# Minibinder variants against an Exiguobacterium FliH/HrpE domain protein

The target is the flagellar assembly protein FliH/type III secretion system HrpE domain-containing protein from Exiguobacterium.

Target sequence: MISLSNVIKRQVVFDRTQRTIFHQTETEPVIETEPLVSYEEMMREGQAQLNQQQLLIEQQEQTRQAALEQERIRVLEEARQQGYEAGFQAGQQAGRIQFEQRIEETNQFSNRLEQMYAERIILMEDEMCALALQLTHQFLEQLHDTDEEALYQTIQQLILQFRDREKLIVYTSAEDFERVVLLDERLQTILGGSATISLRIDPELAARDFRIDSENGAITGGLSIGYQRLMEQLNEVVRDV

Starting binder sequence: SSERHKQFIKTIGEFLEQNGILQNKKITRMFLDLAQELVDQNTKLPEEVKDDMREGIREQREAL

Predicted starting complex, target first:
Amino acid sequence: MISLSNVIKRQVVFDRTQRTIFHQTETEPVIETEPLVSYEEMMREGQAQLNQQQLLIEQQEQTRQAALEQERIRVLEEARQQGYEAGFQAGQQAGRIQFEQRIEETNQFSNRLEQMYAERIILMEDEMCALALQLTHQFLEQLHDTDEEALYQTIQQLILQFRDREKLIVYTSAEDFERVVLLDERLQTILGGSATISLRIDPELAARDFRIDSENGAITGGLSIGYQRLMEQLNEVVRDV
Amino acid sequence: SSERHKQFIKTIGEFLEQNGILQNKKITRMFLDLAQELVDQNTKLPEEVKDDMREGIREQREAL
Repeated sequence: MISLSNVIKRQVVFDRTQRTIFHQTETEPVIETEPLVSYEEMMREGQAQLNQQQLLIEQQEQTRQAALEQERIRVLEEARQQGYEAGFQAGQQAGRIQFEQRIEETNQFSNRLEQMYAERIILMEDEMCALALQLTHQFLEQLHDTDEEALYQTIQQLILQFRDREKLIVYTSAEDFERVVLLDERLQTILGGSATISLRIDPELAARDFRIDSENGAITGGLSIGYQRLMEQLNEVVRDV
Repeated sequence: SSERHKQFIKTIGEFLEQNGILQNKKITRMFLDLAQELVDQNTKLPEEVKDDMREGIREQREAL
């Protein structure tokens, strides 16, 4: 509560009231001419005091207005400086985050490229394996059609697993029987002529497959049976992922 | 997995060698002719890989 302004107002009002009452004695003789001149001097002094007070009030108002304007400028400059510093810090933080994101994106892109190259190599290797298998399969099909010496060698490899002096029965497919019959003399000599080899048809055998029975057991072999065993081995290689 | 692919190819090669199939020059030429045909027909392998395969086939033909 501003008590200074209230004190000043009370003093001014009090002083004016007392002067007015005191001057009712103005109706006395010529000597009041001096008091009349004295009244003119008192009024000039009062007006000069009021003028001085008005100037003082105007100076105080100008000083207060200038102080408010300086405070306004100070507050605005502090807000501008704080806004600049906040914006600068936010800009640095945003720039750091964007830079870190670009690094992460680059690393992820590099990882995806490595995965793509690895996948391409695997696909190429898979196709090479598929091509090798296709070649083998088609080659065996052509071979079934064309070569009596390959037929002999296949049977010979199976017969050589037996000992001398055994009685052997060589089972062929129906398709191969006539061709194997042409090999009979050669087959009889494989074990030095000491084994007895008989030829029979087994209708369950595929072309180029053979079964050899003896007293001590049986062996099955040939290109199709060997190919089926190859496929089983290859499937185990592929499945062991 | 490259090791499994090598074992796959090796297993096929051993099958063909163990059965004595490729010891006859006529049969080996038939095998190489079929290999050439299949390489030429293949559309999935890069041409650089196919050219390497063709060179290998050519070398084997000359060794007959």

Every structure and outcome here is predicted, and none rests on a measurement.

## Ser2 to Ala and Leu45 to Lys

This candidate is far inferior by the score to the starting design, which remains the current lead. In the lead, binder Ser2 hydrogen-bonds to target Glu125, and the binder's loop residue Leu45 rests against target Met124, Glu127 and Met128. The candidate cannot be placed reliably on the target. A charge beside the methionines is plausibly costly, although the lost hydroxyl at position 2 may also matter.

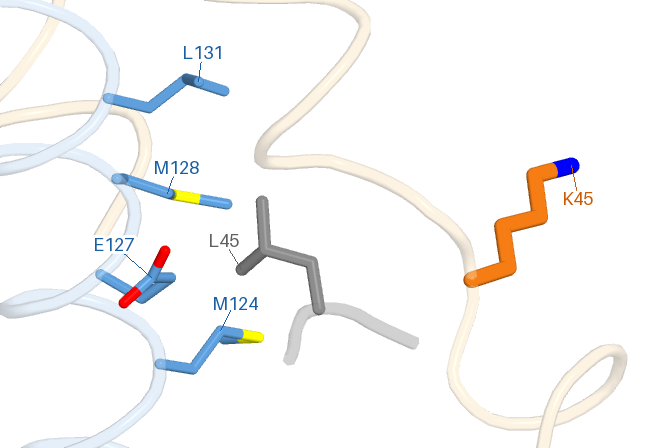
Binder Leu45 (gray) to Lys (orange), overlaid on the earlier pose, with target Met124, Glu127 and Met128 in blue. Dashes in these pictures mark polar contacts in a single prediction; some don't hold up in repeat predictions, and the text doesn't count them.

## Phe8 to Lys and Phe15 to Ile

Predicted binding is much weaker than for the current lead. Both rings project from the binder's first helix, Phe8 toward target Cys129, Leu234 and Val238, and Phe15 toward target Thr136, Leu140, Gly226 and Leu230. No dependable pose emerges after the edits. Lysine probably suits this largely nonpolar surface poorly, but its effect cannot be separated from that of isoleucine.

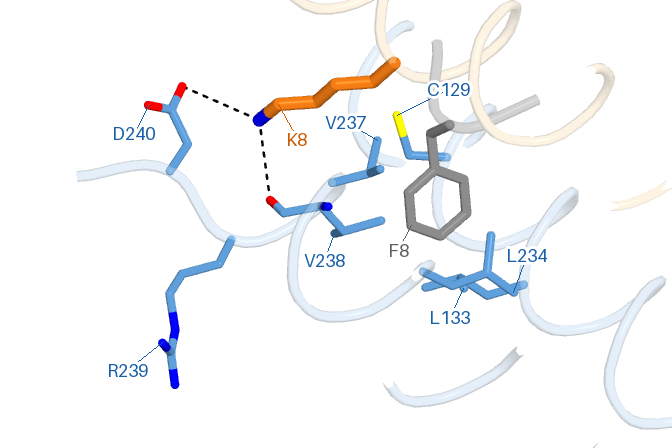
Binder Phe8 to Lys, with target Cys129, Leu234 and Val238.

## Phe8 to Leu and Phe15 to Leu

The candidate is about level with the current lead in silico and is not retained. Binder Leu8 meets target Met128, while Leu15 lies against target Leu230, Gln233 and Leu234. Binder Thr11 gains contact with target Val237 and Asn19 hydrogen-bonds to target Gln233, but Leu45 leaves target Met124. Leucine keeps both sites hydrophobic, and the rearranged contacts appear to offset the missing rings.

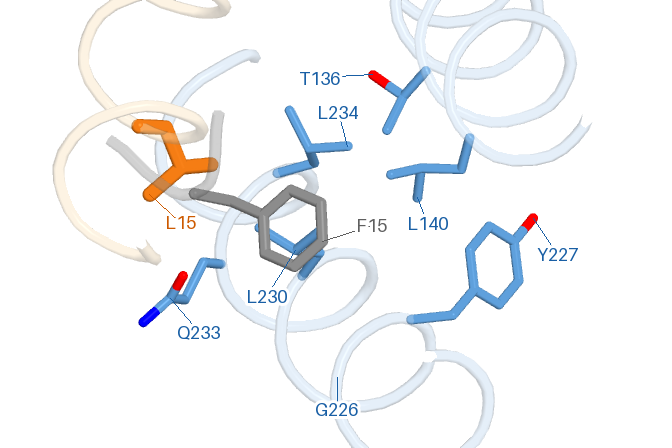
Binder Phe15 to Leu, with target Leu140, Leu230, Gln233 and Leu234.

## Phe15 to Val and Asn42 to Leu

This pair underperforms the current lead in silico by a wide margin. Valine is much shorter than the ring that reaches target Leu140 and Leu230, and its branching near the backbone is less favorable in a helix. In the binder loop, leucine cannot reproduce the side-chain hydrogen bonding of Asn42, which engages target Glu127. Either change could contribute, and the candidate has no trustworthy pose to inspect.

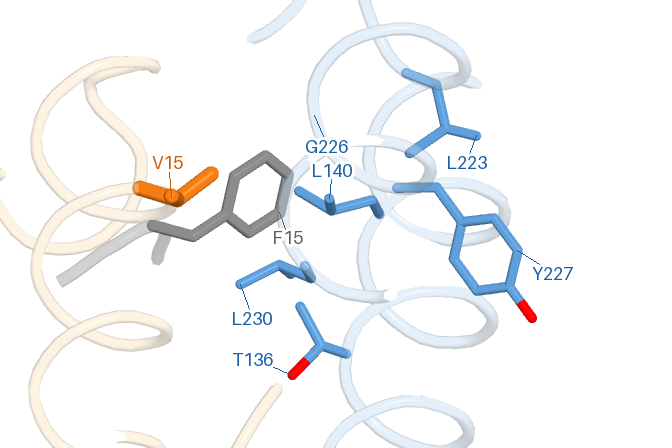
Binder Phe15 to Val, with target Thr136, Leu140 and Leu230.

## Leu16 to Tyr and Leu45 to Tyr

By the score, the result is greatly inferior to the current lead. Binder Leu16 originally touches target Phe139, and Leu45 sits against target Met124, Glu127 and Met128. Larger rings with polar tips may fit one or both sites badly, but the modelled placement is too uncertain to confirm this.

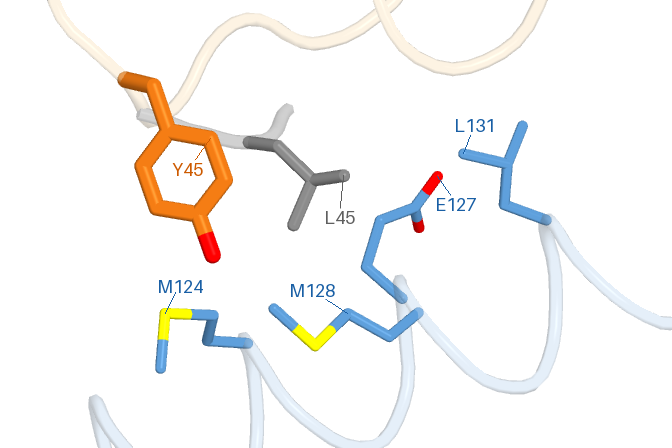
Binder Leu45 to Tyr, overlaid on the earlier pose beside target Met124, Glu127 and Met128.

## His5 to Glu and Val49 to Leu

These edits make predicted binding much weaker, so the current lead stands. Binder His5 hydrogen-bonds to target Glu125 and Asp126. Its replacement loses those bonds and brings a negative charge close to target Glu125, making repulsion a likely cause. Binder Leu49, in the third helix, meets target Met128 more fully than valine does, and Ser1 gains a hydrogen bond to target Glu125, while Leu45 loses target Met124.

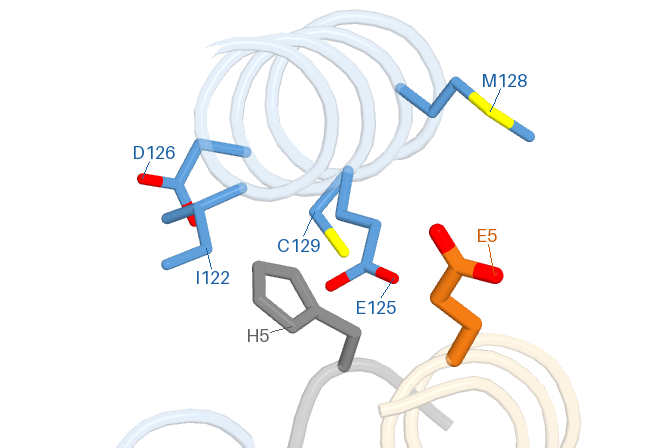
Binder His5 to Glu, with target Glu125, Asp126 and Cys129.

## Phe15 to Leu and Ile21 to Tyr

This candidate outperforms the starting design in silico and becomes the current lead. Binder Leu15 again lies against target Leu230, Gln233 and Leu234. In the binder loop, Ile21 touches only target Phe139, whereas Tyr21 also reaches target Leu140 and Leu230, former partners of binder Phe15. Binder Thr11 gains target Val237, Leu16 gains target Leu230, and Asn19 hydrogen-bonds to target Gln233. The edits may be complementary, with tyrosine covering surface that phenylalanine vacates, but neither is tested alone.

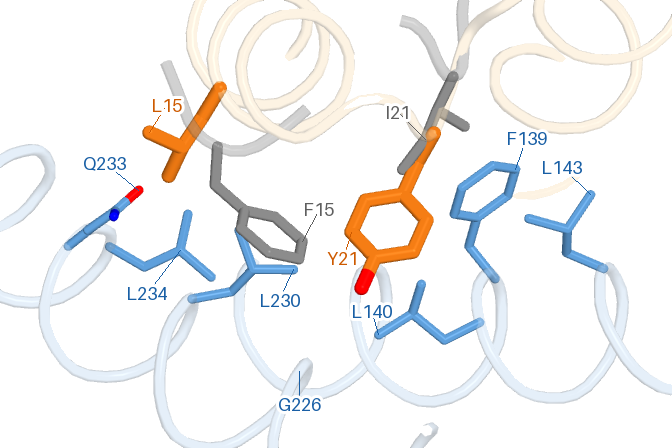
Binder Phe15 to Leu and Ile21 to Tyr, with the old binder overlaid on the new pose near target Phe139, Leu140, Leu230 and Leu234.

## Ile27 to Val and Ala35 to Thr

Predicted binding is essentially unchanged, and the current lead is kept. Both positions lie in the binder's second helix and keep their partners: target Phe139 and Leu143 for Val27, and target Leu135 for Thr35. These modest changes in size and polarity appear to be tolerated together.

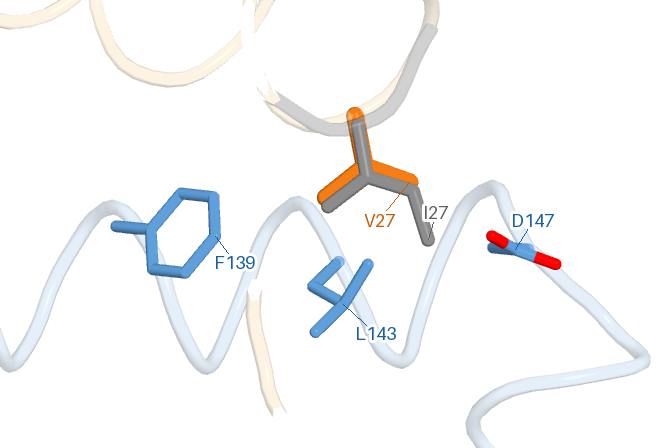
Binder Ile27 to Val, with target Phe139, Leu143 and Asp147.

## Leu15 to Arg and Leu38 to Ile

The pair is inferior to the current lead by the score. Binder Arg15 only grazes target Leu230 and Gln233 and no longer reaches target Leu234. Binder Ile38 keeps target Gln134 and Leu135 while exchanging Gln138 for Leu131. Lost hydrophobic packing at position 15 is a reasonable explanation, although binder Arg4 also trades a salt bridge with target Glu125 for a hydrogen bond to the backbone of target Asp240.

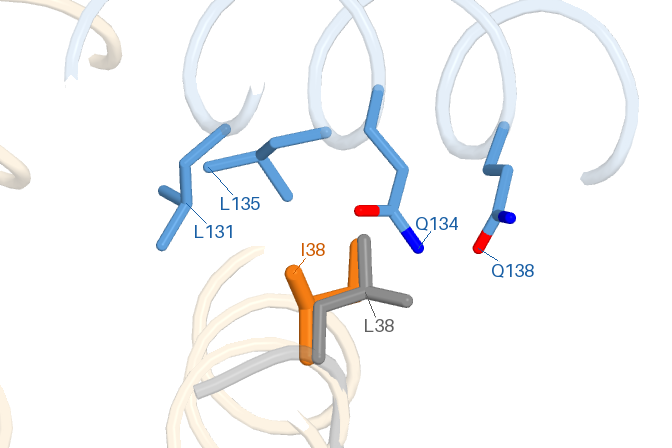
Binder Leu38 to Ile, with target Leu131, Gln134, Leu135 and Gln138.

## Phe8 to Ile and Asn42 to Trp

In silico, this candidate underperforms the current lead. Binder Phe8 contacts target Met128, Ala132 and Val238 in the lead, and the smaller isoleucine misses Ala132. Binder Trp42 preserves the hydrogen bond to target Glu127 and adds packing against target Ala130, Leu131 and Gln134. However, binder Ile12 and Leu34 both lose target Leu135, suggesting that the added contact comes at a cost to the fit elsewhere.

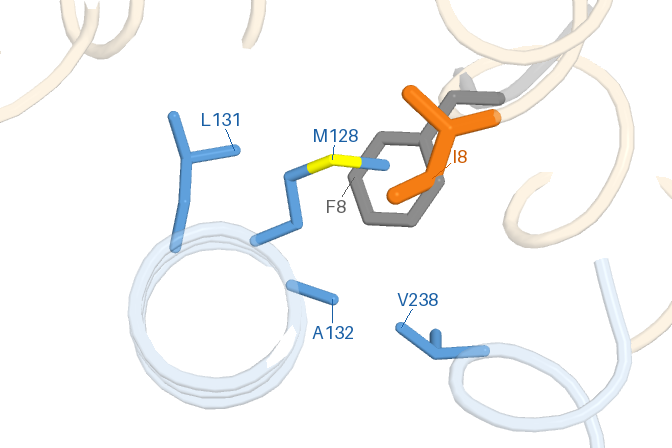
Binder Phe8 to Ile, with target Met128, Ala132 and Val238.

## His5 to Tyr and Leu15 to Asn

Predicted binding is weaker than for the current lead, in which binder His5 lies against target Met124 and Met128. Tyrosine instead meets target Met128 and Cys129. Binder Asn15 keeps target Leu230 but gives up Gln233 and Leu234, as might be expected when a polar amide replaces leucine. Binder Phe8 also changes partners, so the decline cannot be assigned to one site.

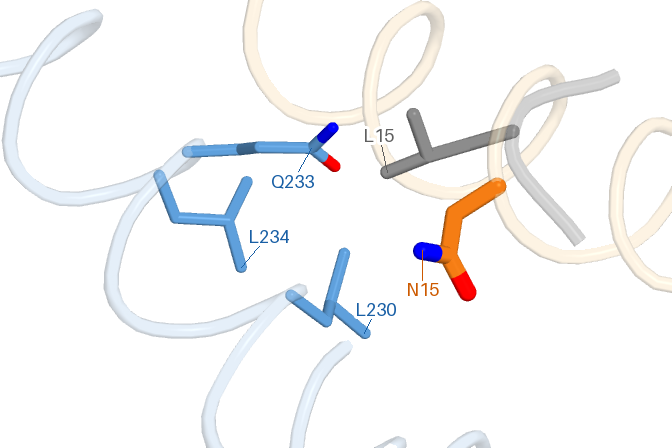
Binder Leu15 to Asn, with target Leu230, Gln233 and Leu234.

## Ile12 to Val and Leu38 to Ser

By the score, the candidate is comparable to the current lead, which stays in place. Binder Val12 retains target Leu234 but loses Ala132 and Leu135. Binder Ser38 replaces leucine's packing against target Gln134, Leu135 and Gln138 with a hydrogen bond to Gln138. That bond may compensate, or the lost contacts may contribute little.

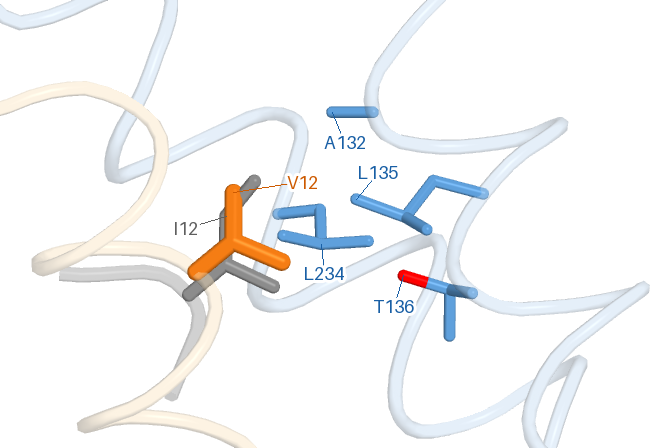
Binder Ile12 to Val, with target Ala132, Leu135 and Leu234.

## Tyr21 to Val and Leu22 to Met

These loop edits underperform the current lead in silico. Binder Val21 still touches target Phe139 and Leu140 but meets Leu143 in place of Leu230. Binder Met22 contacts target Phe139, as leucine does, and Arg4 loses its salt bridge with target Glu125. A broad ring may cover this hydrophobic patch better than valine, though the more flexible methionine could also carry a cost.

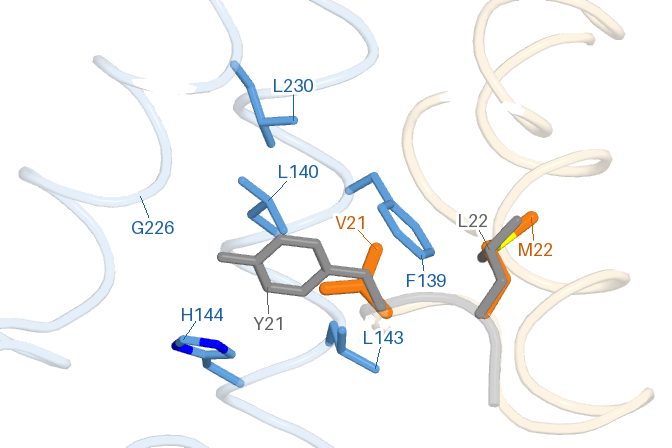
Binder Tyr21 to Val and Leu22 to Met, with target Phe139, Leu140, Leu143 and Leu230.

## Asn19 to Asp and Lys44 to Arg

Relative to the current lead, predicted binding is weaker. Binder Asp19 forms a salt bridge with target Arg229 but loses asparagine's hydrogen bond to target Gln233 and its contact with target Leu230. Binder Tyr21 also leaves that leucine, while Arg44 rests against target Glu127 as lysine does. The new charge pair seems insufficient to replace the interactions around target Leu230.

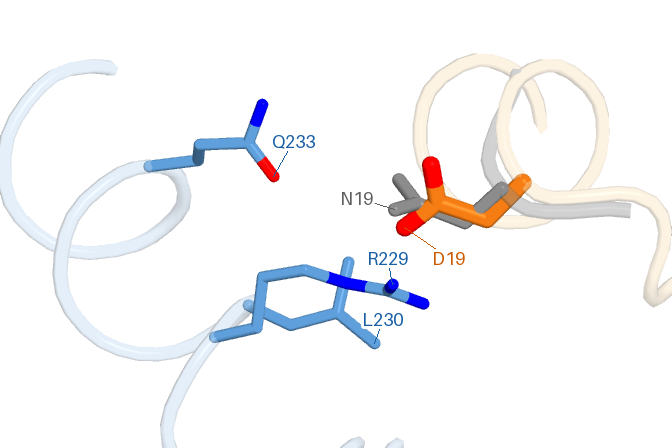
Binder Asn19 to Asp, with target Arg229, Leu230 and Gln233.

## Asn19 to Val and Leu34 to Thr

This candidate is inferior by the score, and the current lead is unchanged. Binder Val19 stays against target Leu230, but its side chain cannot hydrogen-bond to target Gln233. Binder Thr34 keeps target Leu135 and Gln138 and gains a hydrogen bond to Gln142, while losing Phe139. Both losses may matter, as may placing β-branched residues in helices.

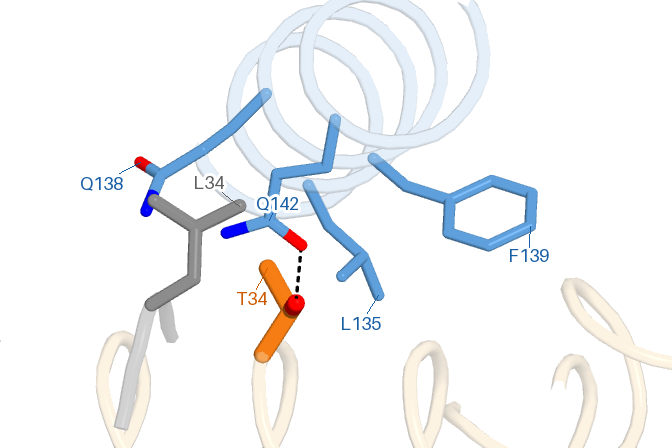
Binder Leu34 to Thr, with target Leu135, Gln138, Phe139 and Gln142.

## Leu34 to Met and Pro46 to Ile

The combination heavily underperforms the current lead in silico. In the lead, binder Leu34 lies against target Leu135, Gln138 and Phe139, whereas Pro46 only brushes target Met124. The candidate yields no reliable bound arrangement, so contacts do not explain the result. Proline may hold the binder loop in shape, or methionine may fit poorly at position 34.

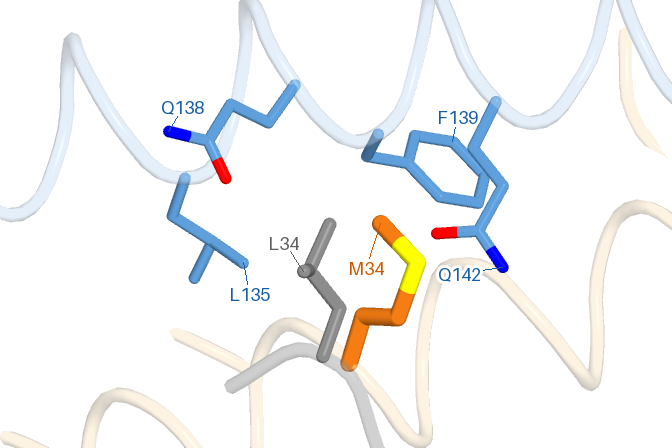
Binder Leu34 to Met, overlaid on the earlier pose beside target Leu135, Gln138 and Phe139.

## Ile27 to Gln and Leu38 to Phe

Predicted binding is stronger, and both edits enter the current lead. Binder Gln27 keeps target Leu143 but releases Phe139. Binder Phe38 presents a broader surface to leucine's partners, target Gln134, Leu135 and Gln138. Binder Leu34 gains target Gln142 and Asn42 gains target Leu131, while binder Ile12 and Leu34 lose target Leu135 and Gln23 loses a hydrogen bond to target Gln153. These mixed changes do not clearly explain the gain or single out either edit.

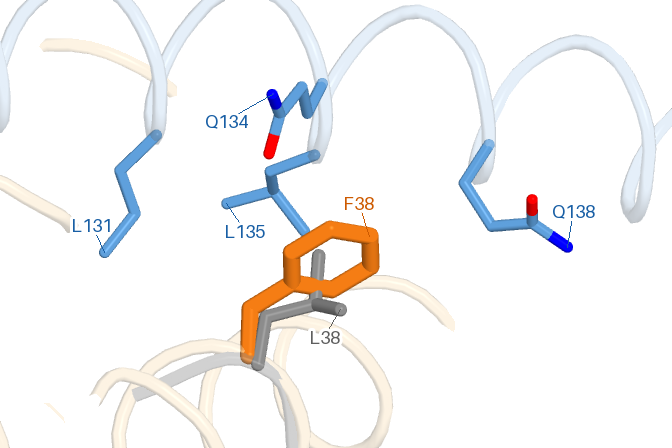
Binder Leu38 to Phe, with target Leu131, Gln134, Leu135 and Gln138.

## Gln23 to Thr and Phe38 to Val

The candidate roughly matches the current lead in silico and is not carried forward. Neither residue at binder loop position 23 has a persistent target contact. Binder Val38 keeps target Gln134 and Leu135 and exchanges Gln138 for Leu131, while binder Ile12 regains target Leu135. An aromatic ring therefore seems unnecessary at position 38.

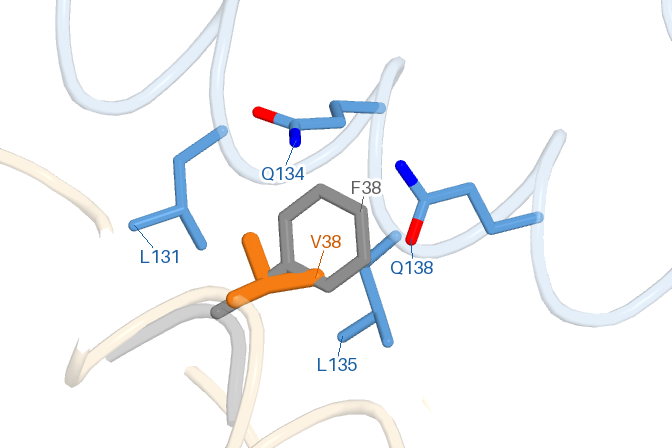
Binder Phe38 to Val, with target Leu131, Gln134, Leu135 and Gln138.

## Phe15 to Leu, Ile21 to Tyr, Ile27 to Gln and Leu38 to Phe

The best design overall carries these four edits. It is far superior to the starting design by the score, and its interface is predicted with confidence.

Final binder sequence: SSERHKQFIKTIGELLEQNGYLQNKKQTRMFLDLAQEFVDQNTKLPEEVKDDMREGIREQREAL

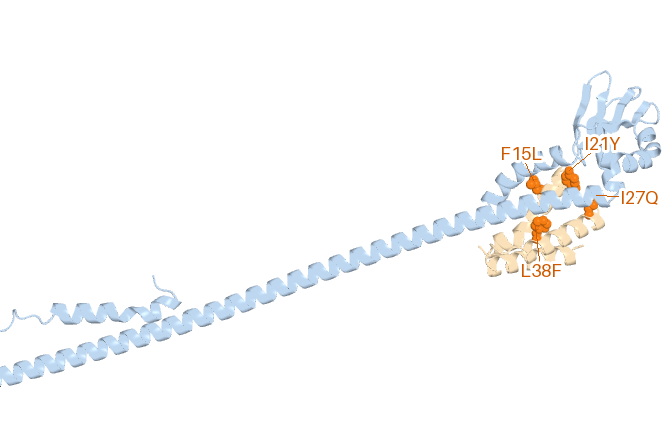
The final complex, with the target in pale blue, the binder in pale orange and side chains that differ from the start as orange spheres.

The predictions favor a largely hydrophobic binding face supported by a few polar contacts, although paired edits make each positional preference an inference. On the binder's first helix, they favor Phe8 against target Met128, Ala132 and Val238, Leu15 against target Leu230 and Leu234, and the neutral amide of Asn19 beside target Gln233. Target Phe139 is surrounded by the binder's aromatic Tyr21 and nonpolar Leu16, Leu22, Met30, Phe31 and Leu34. In the binder's second loop, Asn42 supplies a hydrogen bond to target Glu127, and Leu45 covers target Met124 and Met128. Binder positions 27 and 38 appear more permissive, accepting both polar and nonpolar side chains.

The predictions disfavor candidates with lysine at binder position 8, charged, polar or β-branched residues at 15, or an acid at 5 near target Glu125. They also favor keeping Asn19, Tyr21, Leu34, Leu45 and Pro46, since every candidate that replaces one of these binder residues underperforms in silico.